The target is the antibiotic biosynthesis monooxygenase from Variovorax.

Target sequence: MPPSLKSLGSAESALRANHHVIVVKLPIKAGCEDFFLARMAPVVEASQIEPGVLIYQLHRGTEDASEFVTYGLFTDHNAFEQHLNSAHVSNWLAGSSAWLAAPMVVSHYALHDAA

Starting antibody Fv, with each chain numbered sequentially: VH: QVQLVQSGAEVKKPGSSVKVSCKASGYTFTSYYIHWVRQAPGQGLEWIGYIDPSDGDTEYNQKFKDKATITADESTNTAYMELSSLRSEDTAVYYCARRISFHDYWGQGTLVTVSS VL: DIQMTQSPSTLSASVGDRVTITCSASSSVGVLHWYQQKPGKAPKLLIYTNFSPESGVPARFSGSGSGTEFTLTISSLQPDDFATYYCHQSLNNLWTFGQGTKVEVK

Predicted complex (target, then binder):
């Protein structure tokens, strides 16, 4: 009998219990949005191929076009820590005062298994 | 409600061993590494090593490679650190820790005293 | 193999002083953290590099720097701030602490 989708679903569900969602709010200085987007594009591309990064997306505010968020799904919190330590993220952070209007706000989430 | 609760203080003689426990609650034990850190009286923080509870993978500070053994038990959500061949200079407070960005979780510390 | 060197090792200061503590890494690190520790207590995270201070951390604490040179600043020292401060790096999950800076009453 081949492994069932139910069996794979159970193993995948157990792995997802460790998954770590990070949402980062990025308030951008008025007039720096295009500069920010140019600097952020290679960070998004490099982040999407990191081994512990399952999803990494940049979103722009629909009510405030100078507000952005990143949504990141990581295999665990350790993967997020190493994402921050990567050259592409750490170099971006080092220059970030040029386009950030205020400090980034980082929020952490885990899967909520609602019945 | 994340908590790391360590075993109580120990007084040991030179040459013996001690095993310190760190019981985790309030989170998925296998999702985060457990690090061990010591602090000798009046001294700074020294990293000992870590364990990945999901597969038992460990790394050690070279200084402690022949001194410490870190293990984990998923069934009890508990990490352990064993110190062997104790000497007086191993007298210290030993902490377990789990890091998350803006929220660290540290055990209360375990004082190990080695005296003859 | 990354060494973290803090300066100064001890600092005497008065309430209201601006306090600056530096941390130098032997090679480039990604992000750097700052901890506060009071006697008999576990270390407490203050600054997670380039992010806002943790909730409940007073605004007088700030961190700056990148690469190999990092600074913790207390803009106006308060009685609660007399403590020991450590920088901390976590590149490749290999933790390194600075030797500590004790801030004591003058």
């Amino acid at each position: 009998m081949p492994p069932s989708l139910k069996s794979l679903g159970s193993a995948e569900s157990a792995l997802r219990a460790n998954h770590h969602v990070i949402v980062v709010k990025l308030p951008i200085k008025a007039g720096c949005e295009d500069f920010f987007l140019a600097r952020m594009a290679p960070v998004v591309e490099a982040s999407q191929i990191e081994p512990g990064v399952l999803i990494y997306q940049l979103h722009r505010g629909t009510e405030d076009a100078s507000e952005f968020v990143t949504y990141g799904l990581f295999t665990d919190h350790n993967a997020f820590e190493q994402h921050l330590n990567s050259a592409h993220v750490s170099n971006w952070l080092a220059g970030s005062s040029a386009w950030l209007a205020a400090p980034m706000v980082v929020s952490h989430y885990a899967l909520h298994d609602a019945a | 409600q994340v908590q790391l609760v360590q075993s109580g203080a120990e007084v040991k003689k030179p040459g013996s061993s001690v095993k310190v426990s760190c019981k985790a609650s309030g989170y998925t034990f296998t999702s985060y590494y457990i690090h061990w850190v010591r602090q000798a009286p009046g001294q700074g923080l020294e990293w000992i090593g870590y364990i990945d509870p999901s597969d038992g993978d460990t790394e050690y500070n070279q200084k402690f490679k022949d001194k410490a053994t870190i293990t984990a038990d998923e069934s009890t959500n508990t990490a352990y650190m064993e110190l062997s061949s104790l000497r007086s200079e191993d007298t210290a407070v030993y902490y377990c820790a789990r890091r998350i960005s803006f929220h660290d979780y540290w055990g209360q510390g375990t004082l190990v005293t080695v005296s003859s | 193999d990354i060494q973290m060197t803090q300066s100064p090792s001890t600092l005497s200061a008065s309430v209201g002083d601006r306090v600056t503590i530096t941390c130098s890494a032997s090679s480039s690190v990604g992000v750097l953290h700052w901890y506060q520790q009071k006697p008999g207590k576990a270390p407490k995270l203050l600054i997670y590099t380039n992010f806002s201070p943790e909730s409940g951390v007073p605004a007088r604490f700030s961190g700056s720097g990148s690469g190999t040179e990092f600074t913790l600043t207390i803009s106006s020292l308060q009685p609660d701030d007399f403590a020991t401060y450590y920088c901390h790096q976590s590149l490749n999950n290999l933790w390194t602490f600075g030797q500590g800076t004790k801030v004591e009453v003058k």

All structures and outcomes here reflect a computed prediction of the interface, and none was measured in a laboratory.

## Trial 1

Light L32I is predicted to weaken binding relative to the starting design. This CDR-L1 leucine makes no consistent contact with the target, yet the isoleucine variant cannot be placed reliably. The contacts do not explain the result.

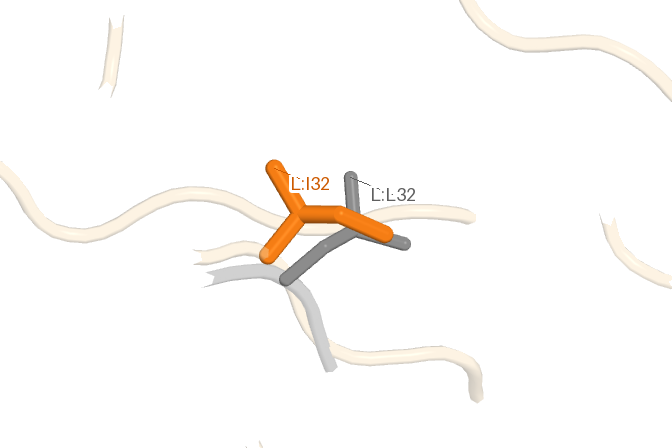
Light L32I, with the old side chain gray and the new one orange; target residues, blue in the close-ups, are too distant to appear here. In every panel, a dashed line is a polar contact in that particular model; the discussion ignores those that don't recur across predictions.

## Trial 2

Heavy Y33Q/F102M comes out far behind the starting design in the prediction. Heavy Y33 in CDR-H1 originally rests against target N78, and heavy F102 in CDR-H3 against target V106. The variant has no dependable pose. Exchanging two rigid rings for flexible side chains may loosen the fit, although the two effects cannot be separated.

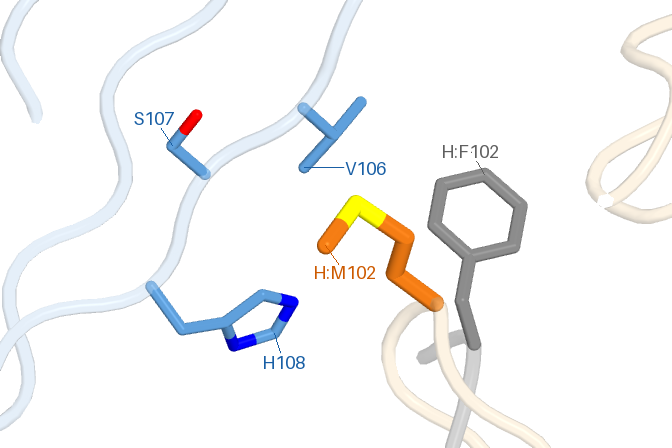
Heavy F102M, shown with target V106, S107 and H108.

## Trial 3

Heavy S101A with light V31I/S90Y is expected to be a much weaker binder. In the starting design, heavy S101 in CDR-H3 hydrogen-bonds to target H108, light S90 in CDR-L3 hydrogen-bonds to target E81 and N85, and light V31 in CDR-L1 lies against target L84. Alanine lacks the serine hydroxyl, while tyrosine and isoleucine need more room. Lost bonds or crowding could therefore explain why the variant finds no reliable placement.

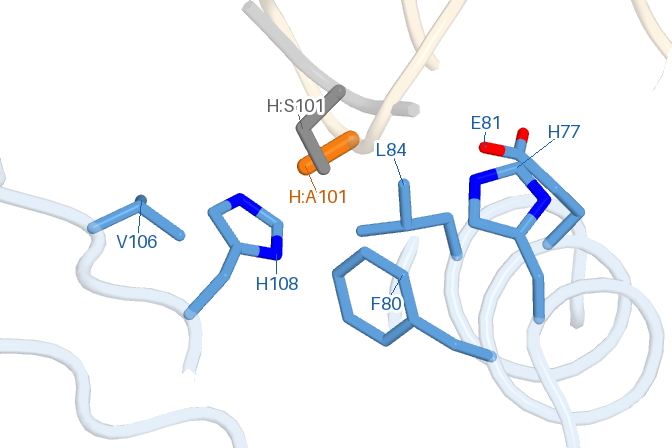
Heavy S101A, shown with target H77, F80, E81, L84, V106 and H108.

## Trial 4

Light G30I/N93G is predicted to diminish binding sharply against the starting design. Light G30 in CDR-L1 grazes target L84, N85 and S90, and light N93 in CDR-L3 hydrogen-bonds to target N78 and Q82. The variant's pose is uncertain. Added bulk beside the target helix and removal of the bonding amide are both plausible causes.

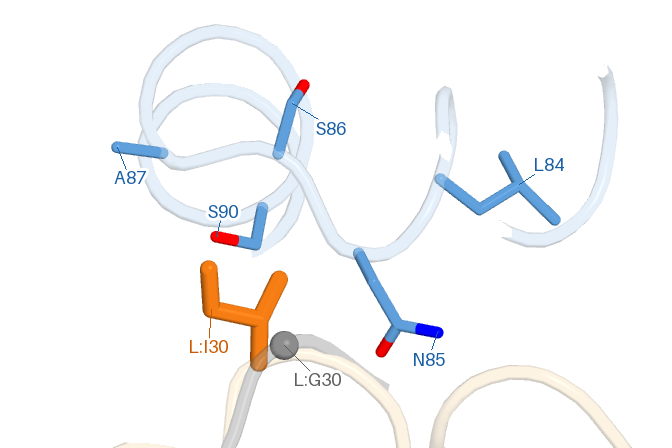
Light G30I laid onto the earlier pose, with target L84, N85, S86, A87 and S90.

## Trial 5

By the score, light S52W/N92Q is inferior to the starting design. Light S52 in CDR-L2 only brushes target P103 and M104, while light N92 in CDR-L3 forms a backbone hydrogen bond to target Q82. No trustworthy pose emerges for the variant. Tryptophan may fit poorly beside the target loop, but an effect of the longer glutamine cannot be excluded.

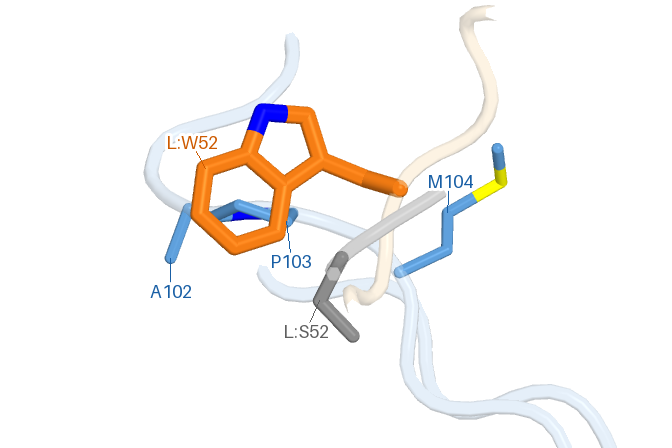
Light S52W laid onto the earlier pose, with target A102, P103 and M104.

## Trial 6

Light L91V is predicted to strengthen binding and becomes the best design so far. In CDR-L3, valine sits against target N85 just as leucine does. Elsewhere, light S52 gains a backbone-to-backbone hydrogen bond with target M104, and heavy I100 loses its contact with target H108. The benefit may be indirect, arising from how CDR-L2 settles against the target.

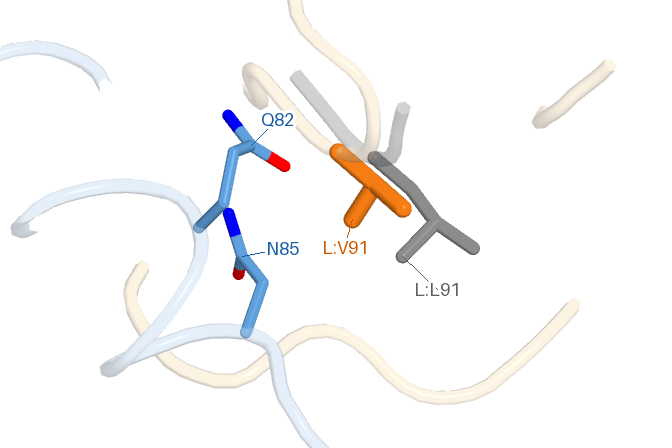
Light L91V, shown with target Q82 and N85.

## Trial 7

Heavy S54Y with light N50F/S52Q comes out ahead of the trial 6 design in the prediction, and all three mutations are kept. In CDR-H2, heavy S54 scarcely reaches target N18, whereas tyrosine lies against target R16 and N18. In CDR-L2, the glancing contacts of light N50 give way to a phenylalanine that meets target L93 and forms a backbone-to-backbone hydrogen bond with target M104. Light Q52 retains its own backbone bond to M104 and adds contact with target V105.

Heavy I100 also regains target H108, and heavy S101 gains hydrogen bonds to target H77 and H108. Fuller coverage of the hydrophobic patch around target L93 and V105 plausibly helps, but no single mutation can be credited.

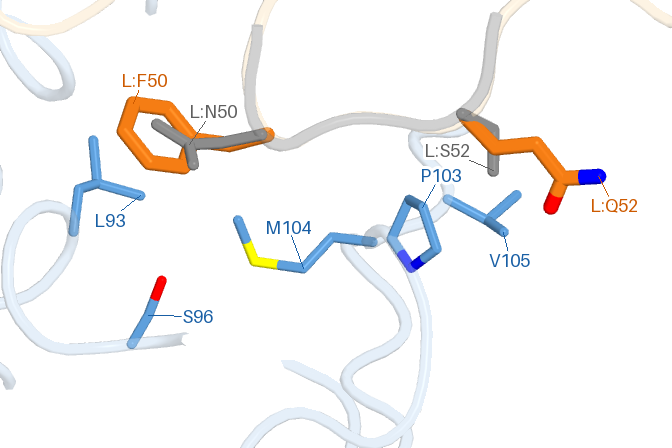
Light N50F/S52Q, shown with target L93, S96, P103, M104 and V105.

## Trial 8

Heavy Y54H is expected to be a weaker binder than the trial 7 design. The tyrosine touches target R16 and N18, but histidine holds no lasting contact. The pose shifts, so that heavy Y33 and S101 gain hydrogen bonds while heavy Y32 leaves target H20 and heavy I100 leaves target H108. This lone mutation suggests that the larger ring helps anchor this edge of the interface.

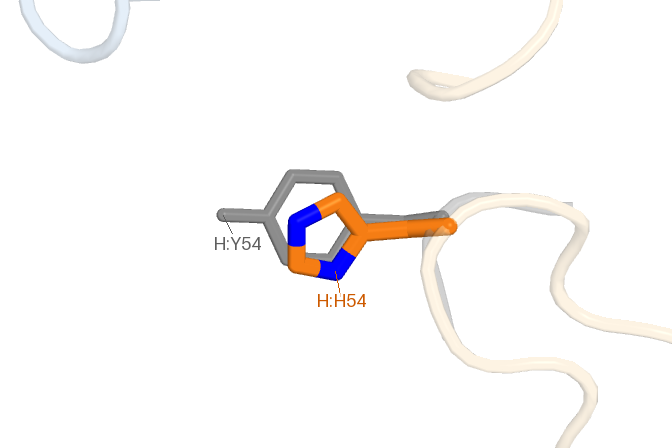
Heavy Y54H, with the old binder laid onto the new pose and no target residue near enough to draw.

## Trial 9

Light V29I/V91K is predicted to boost binding over the trial 7 design, and both mutations are carried forward. Light 29 in CDR-L1 still only skims target N85 and S90. Light K91 keeps the contact with target N85, presumably through the hydrocarbon part of its side chain. Nearby, light G30 gains a backbone hydrogen bond to target S90. A subtle adjustment of CDR-L1 may underlie the gain, and either mutation could be responsible.

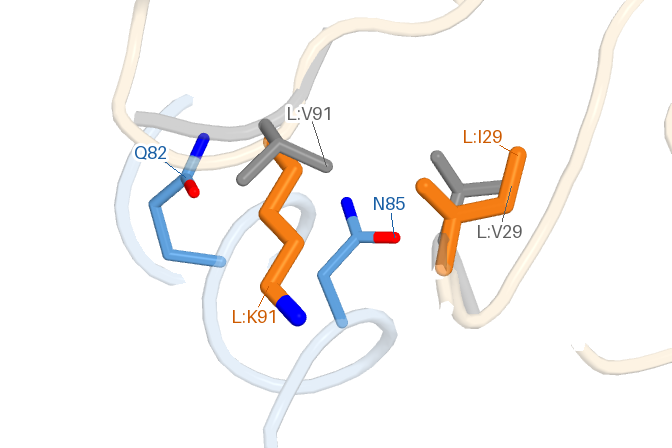
Light V29I/V91K, shown with target Q82 and N85.

## Trial 10

Heavy I100N/F102I with light F50L is far inferior by the score to the trial 9 design. Heavy 100 has no stable contact before or after, while heavy I102 only grazes target V106, which the phenylalanine meets closely. Light L50 still touches target L93 but loses the backbone bond to target M104, as does light Q52. The bonds from heavy S31 to target A17 and light G30 to target S90 also disappear, although heavy Y33 gains one to target D76. The two rings may help seat the antibody, but neither is tested alone.

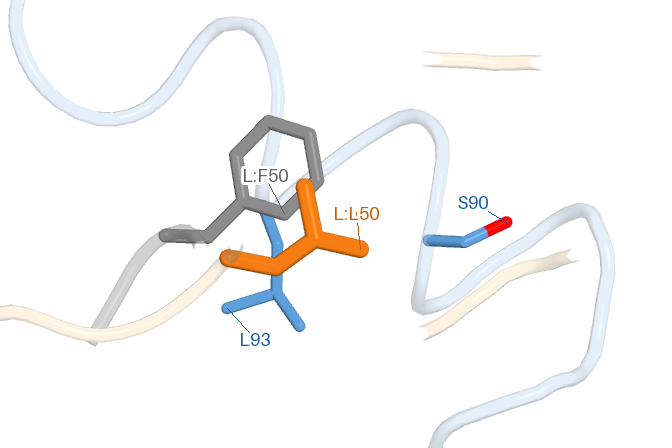
Light F50L beside target S90 and L93, with the old binder laid onto the new pose.

## Trial 11

Light F51E is predicted to weaken binding greatly compared with the best design so far. This CDR-L2 phenylalanine nestles among target L84, M104 and V106, and the glutamate variant cannot be positioned with confidence. These nonpolar side chains offer no partner for a carboxylate, so the mutation probably both removes hydrophobic contact and imposes a cost for burying charge.

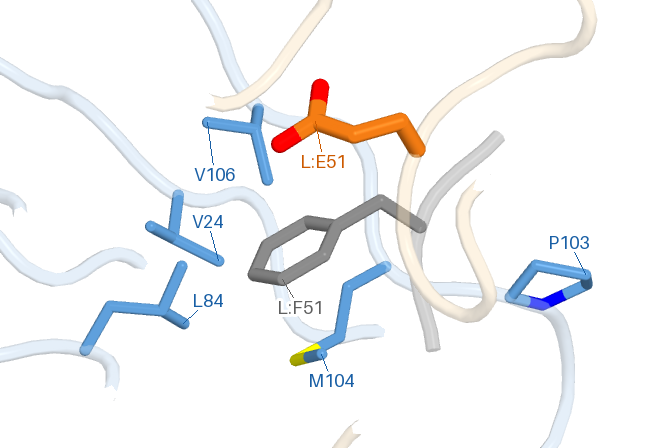
Light F51E, shown with target V24, L84, P103, M104 and V106.

## Trial 12

In the prediction, light F51T/Q52L falls far behind the trial 9 design. It replaces the ring facing target L84, M104 and V106 and the glutamine adjoining target V105, leaving the pose unresolved. Threonine is uncharged but small. Together with trial 11, this suggests that the patch needs hydrophobic bulk at light 51, though Q52L may contribute to the loss.

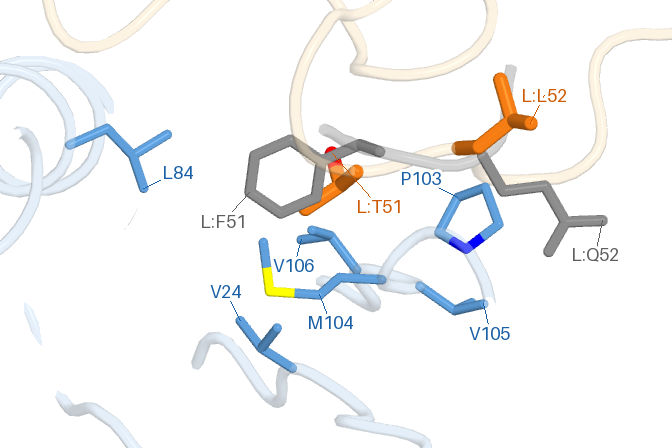
Light F51T/Q52L laid onto the earlier pose, with target V24, L84 and P103 to V106.

## Trial 13

Heavy Y54K/I100P with light Q52Y is expected to be a far weaker binder than the best design so far. Heavy 54 trades contact with target N18 for a salt bridge to target D76, and heavy 100, previously without a steady partner, now brushes target E81. Light Y52 leans on target P103 and M104 but lacks the backbone bond to M104. The pose shifts, and heavy S31 and light G30 lose their hydrogen bonds to the target. The new salt bridge apparently cannot offset these losses, and proline may also distort CDR-H3.

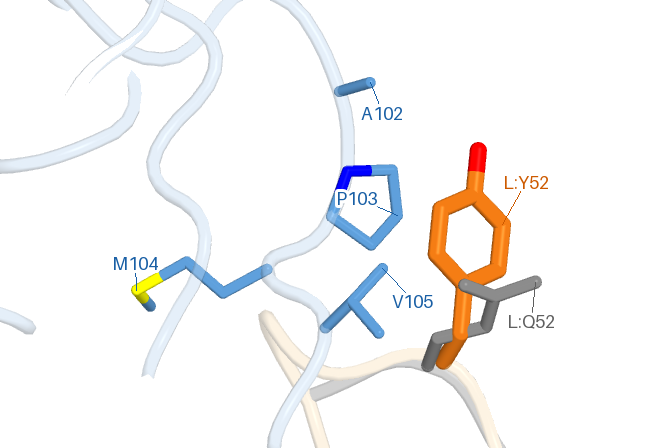
Light Q52Y, shown with target A102, P103, M104 and V105.

## Trial 14

Light V31I alone is predicted to diminish binding severely relative to the trial 9 design. Isoleucine keeps valine's contact with target L84 and reaches target L93, but the backbone hydrogen bond to target N85 is lost. So are the bond from light G30 to target S90 and the contacts of heavy Y32 and Y54 with target H20 and N18, respectively. One extra methylene group may be enough to push CDR-L1 off the helix, which could also have contributed in trial 3.

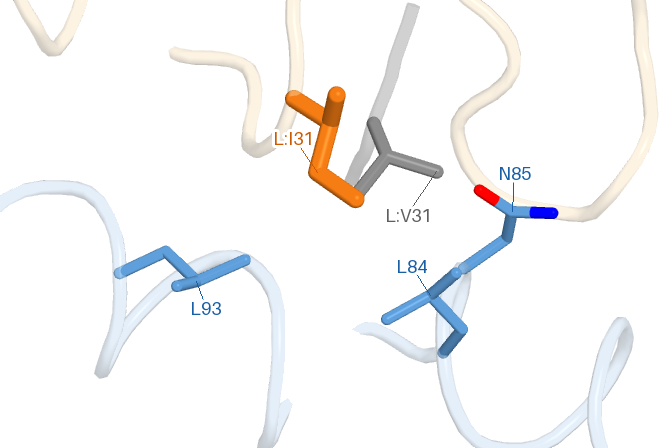
Light V31I, shown with target L84, N85 and L93.

## Trial 15

Heavy S31A/Y54T comes out behind the best design so far in the prediction. In CDR-H1, heavy A31 loses the serine's hydrogen bond to the backbone of target A17, while heavy T54 gives up target N18 and only skims target D76. The pose shifts, adding contacts at heavy Y33 and S101 but separating heavy Y32 from target H20 and breaking the bond from light G30 to target N85. The resemblance to trial 8 points to the missing tyrosine, without excluding a role for S31A.

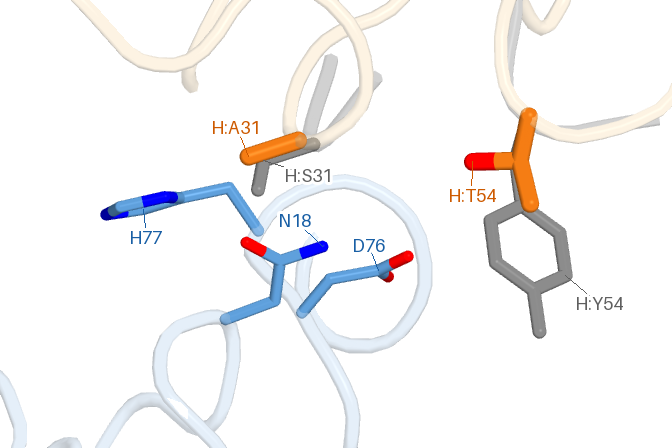
Heavy S31A/Y54T beside target N18, D76 and H77, with the old binder laid onto the new pose.

## Final design and target preferences

The overall best is the trial 9 design, which carries heavy S54Y and light V29I/N50F/S52Q/L91K. It is expected to be a much stronger binder than the starting design, and its interface is modelled with confidence.

Final sequence: VH: QVQLVQSGAEVKKPGSSVKVSCKASGYTFTSYYIHWVRQAPGQGLEWIGYIDPYDGDTEYNQKFKDKATITADESTNTAYMELSSLRSEDTAVYYCARRISFHDYWGQGTLVTVSS VL: DIQMTQSPSTLSASVGDRVTITCSASSSIGVLHWYQQKPGKAPKLLIYTFFQPESGVPARFSGSGSGTEFTLTISSLQPDDFATYYCHQSKNNLWTFGQGTKVEVK

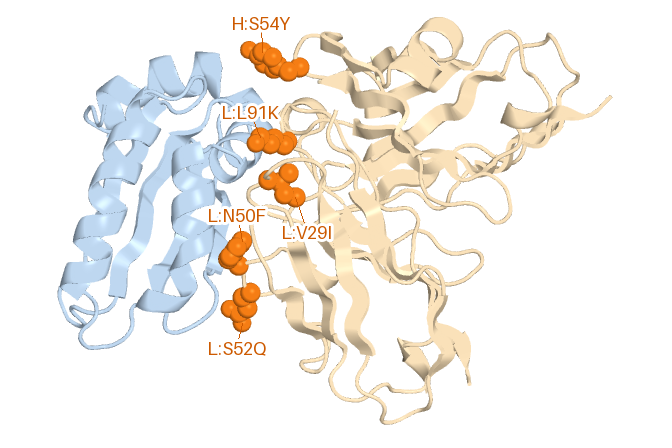
The whole final complex, with the target pale blue, the binder pale orange and the side chains that differ from the start as orange spheres.

The predictions favor a large hydrophobic ring at light 51, facing target L84, M104 and V106. On either side, light F50 and Q52 pair their backbones with target M104 and cover target L93 and V105. Along the neighboring helices, compact light G30 and V31 preserve backbone bonds to target N85 and S90, whereas light 91 accommodates leucine, valine or lysine.

The polar surface at target N78, E81 and Q82 is met by hydrogen bonds from light S90, N92 and N93 and a salt bridge from heavy R99. The favored heavy chain also places Y54 against target N18, the small polar S101 beside target H77, and F102 against target V106, although support for the last two comes only from combined mutations.

The clearest changes to avoid are a negative charge at light 51, isoleucine at light 31 or 32, and loss of the tyrosine at heavy 54. More broadly, the predictions disfavor new side-chain contacts gained at the expense of the backbone hydrogen bonds that hold CDR-L1 and CDR-L2 to the target.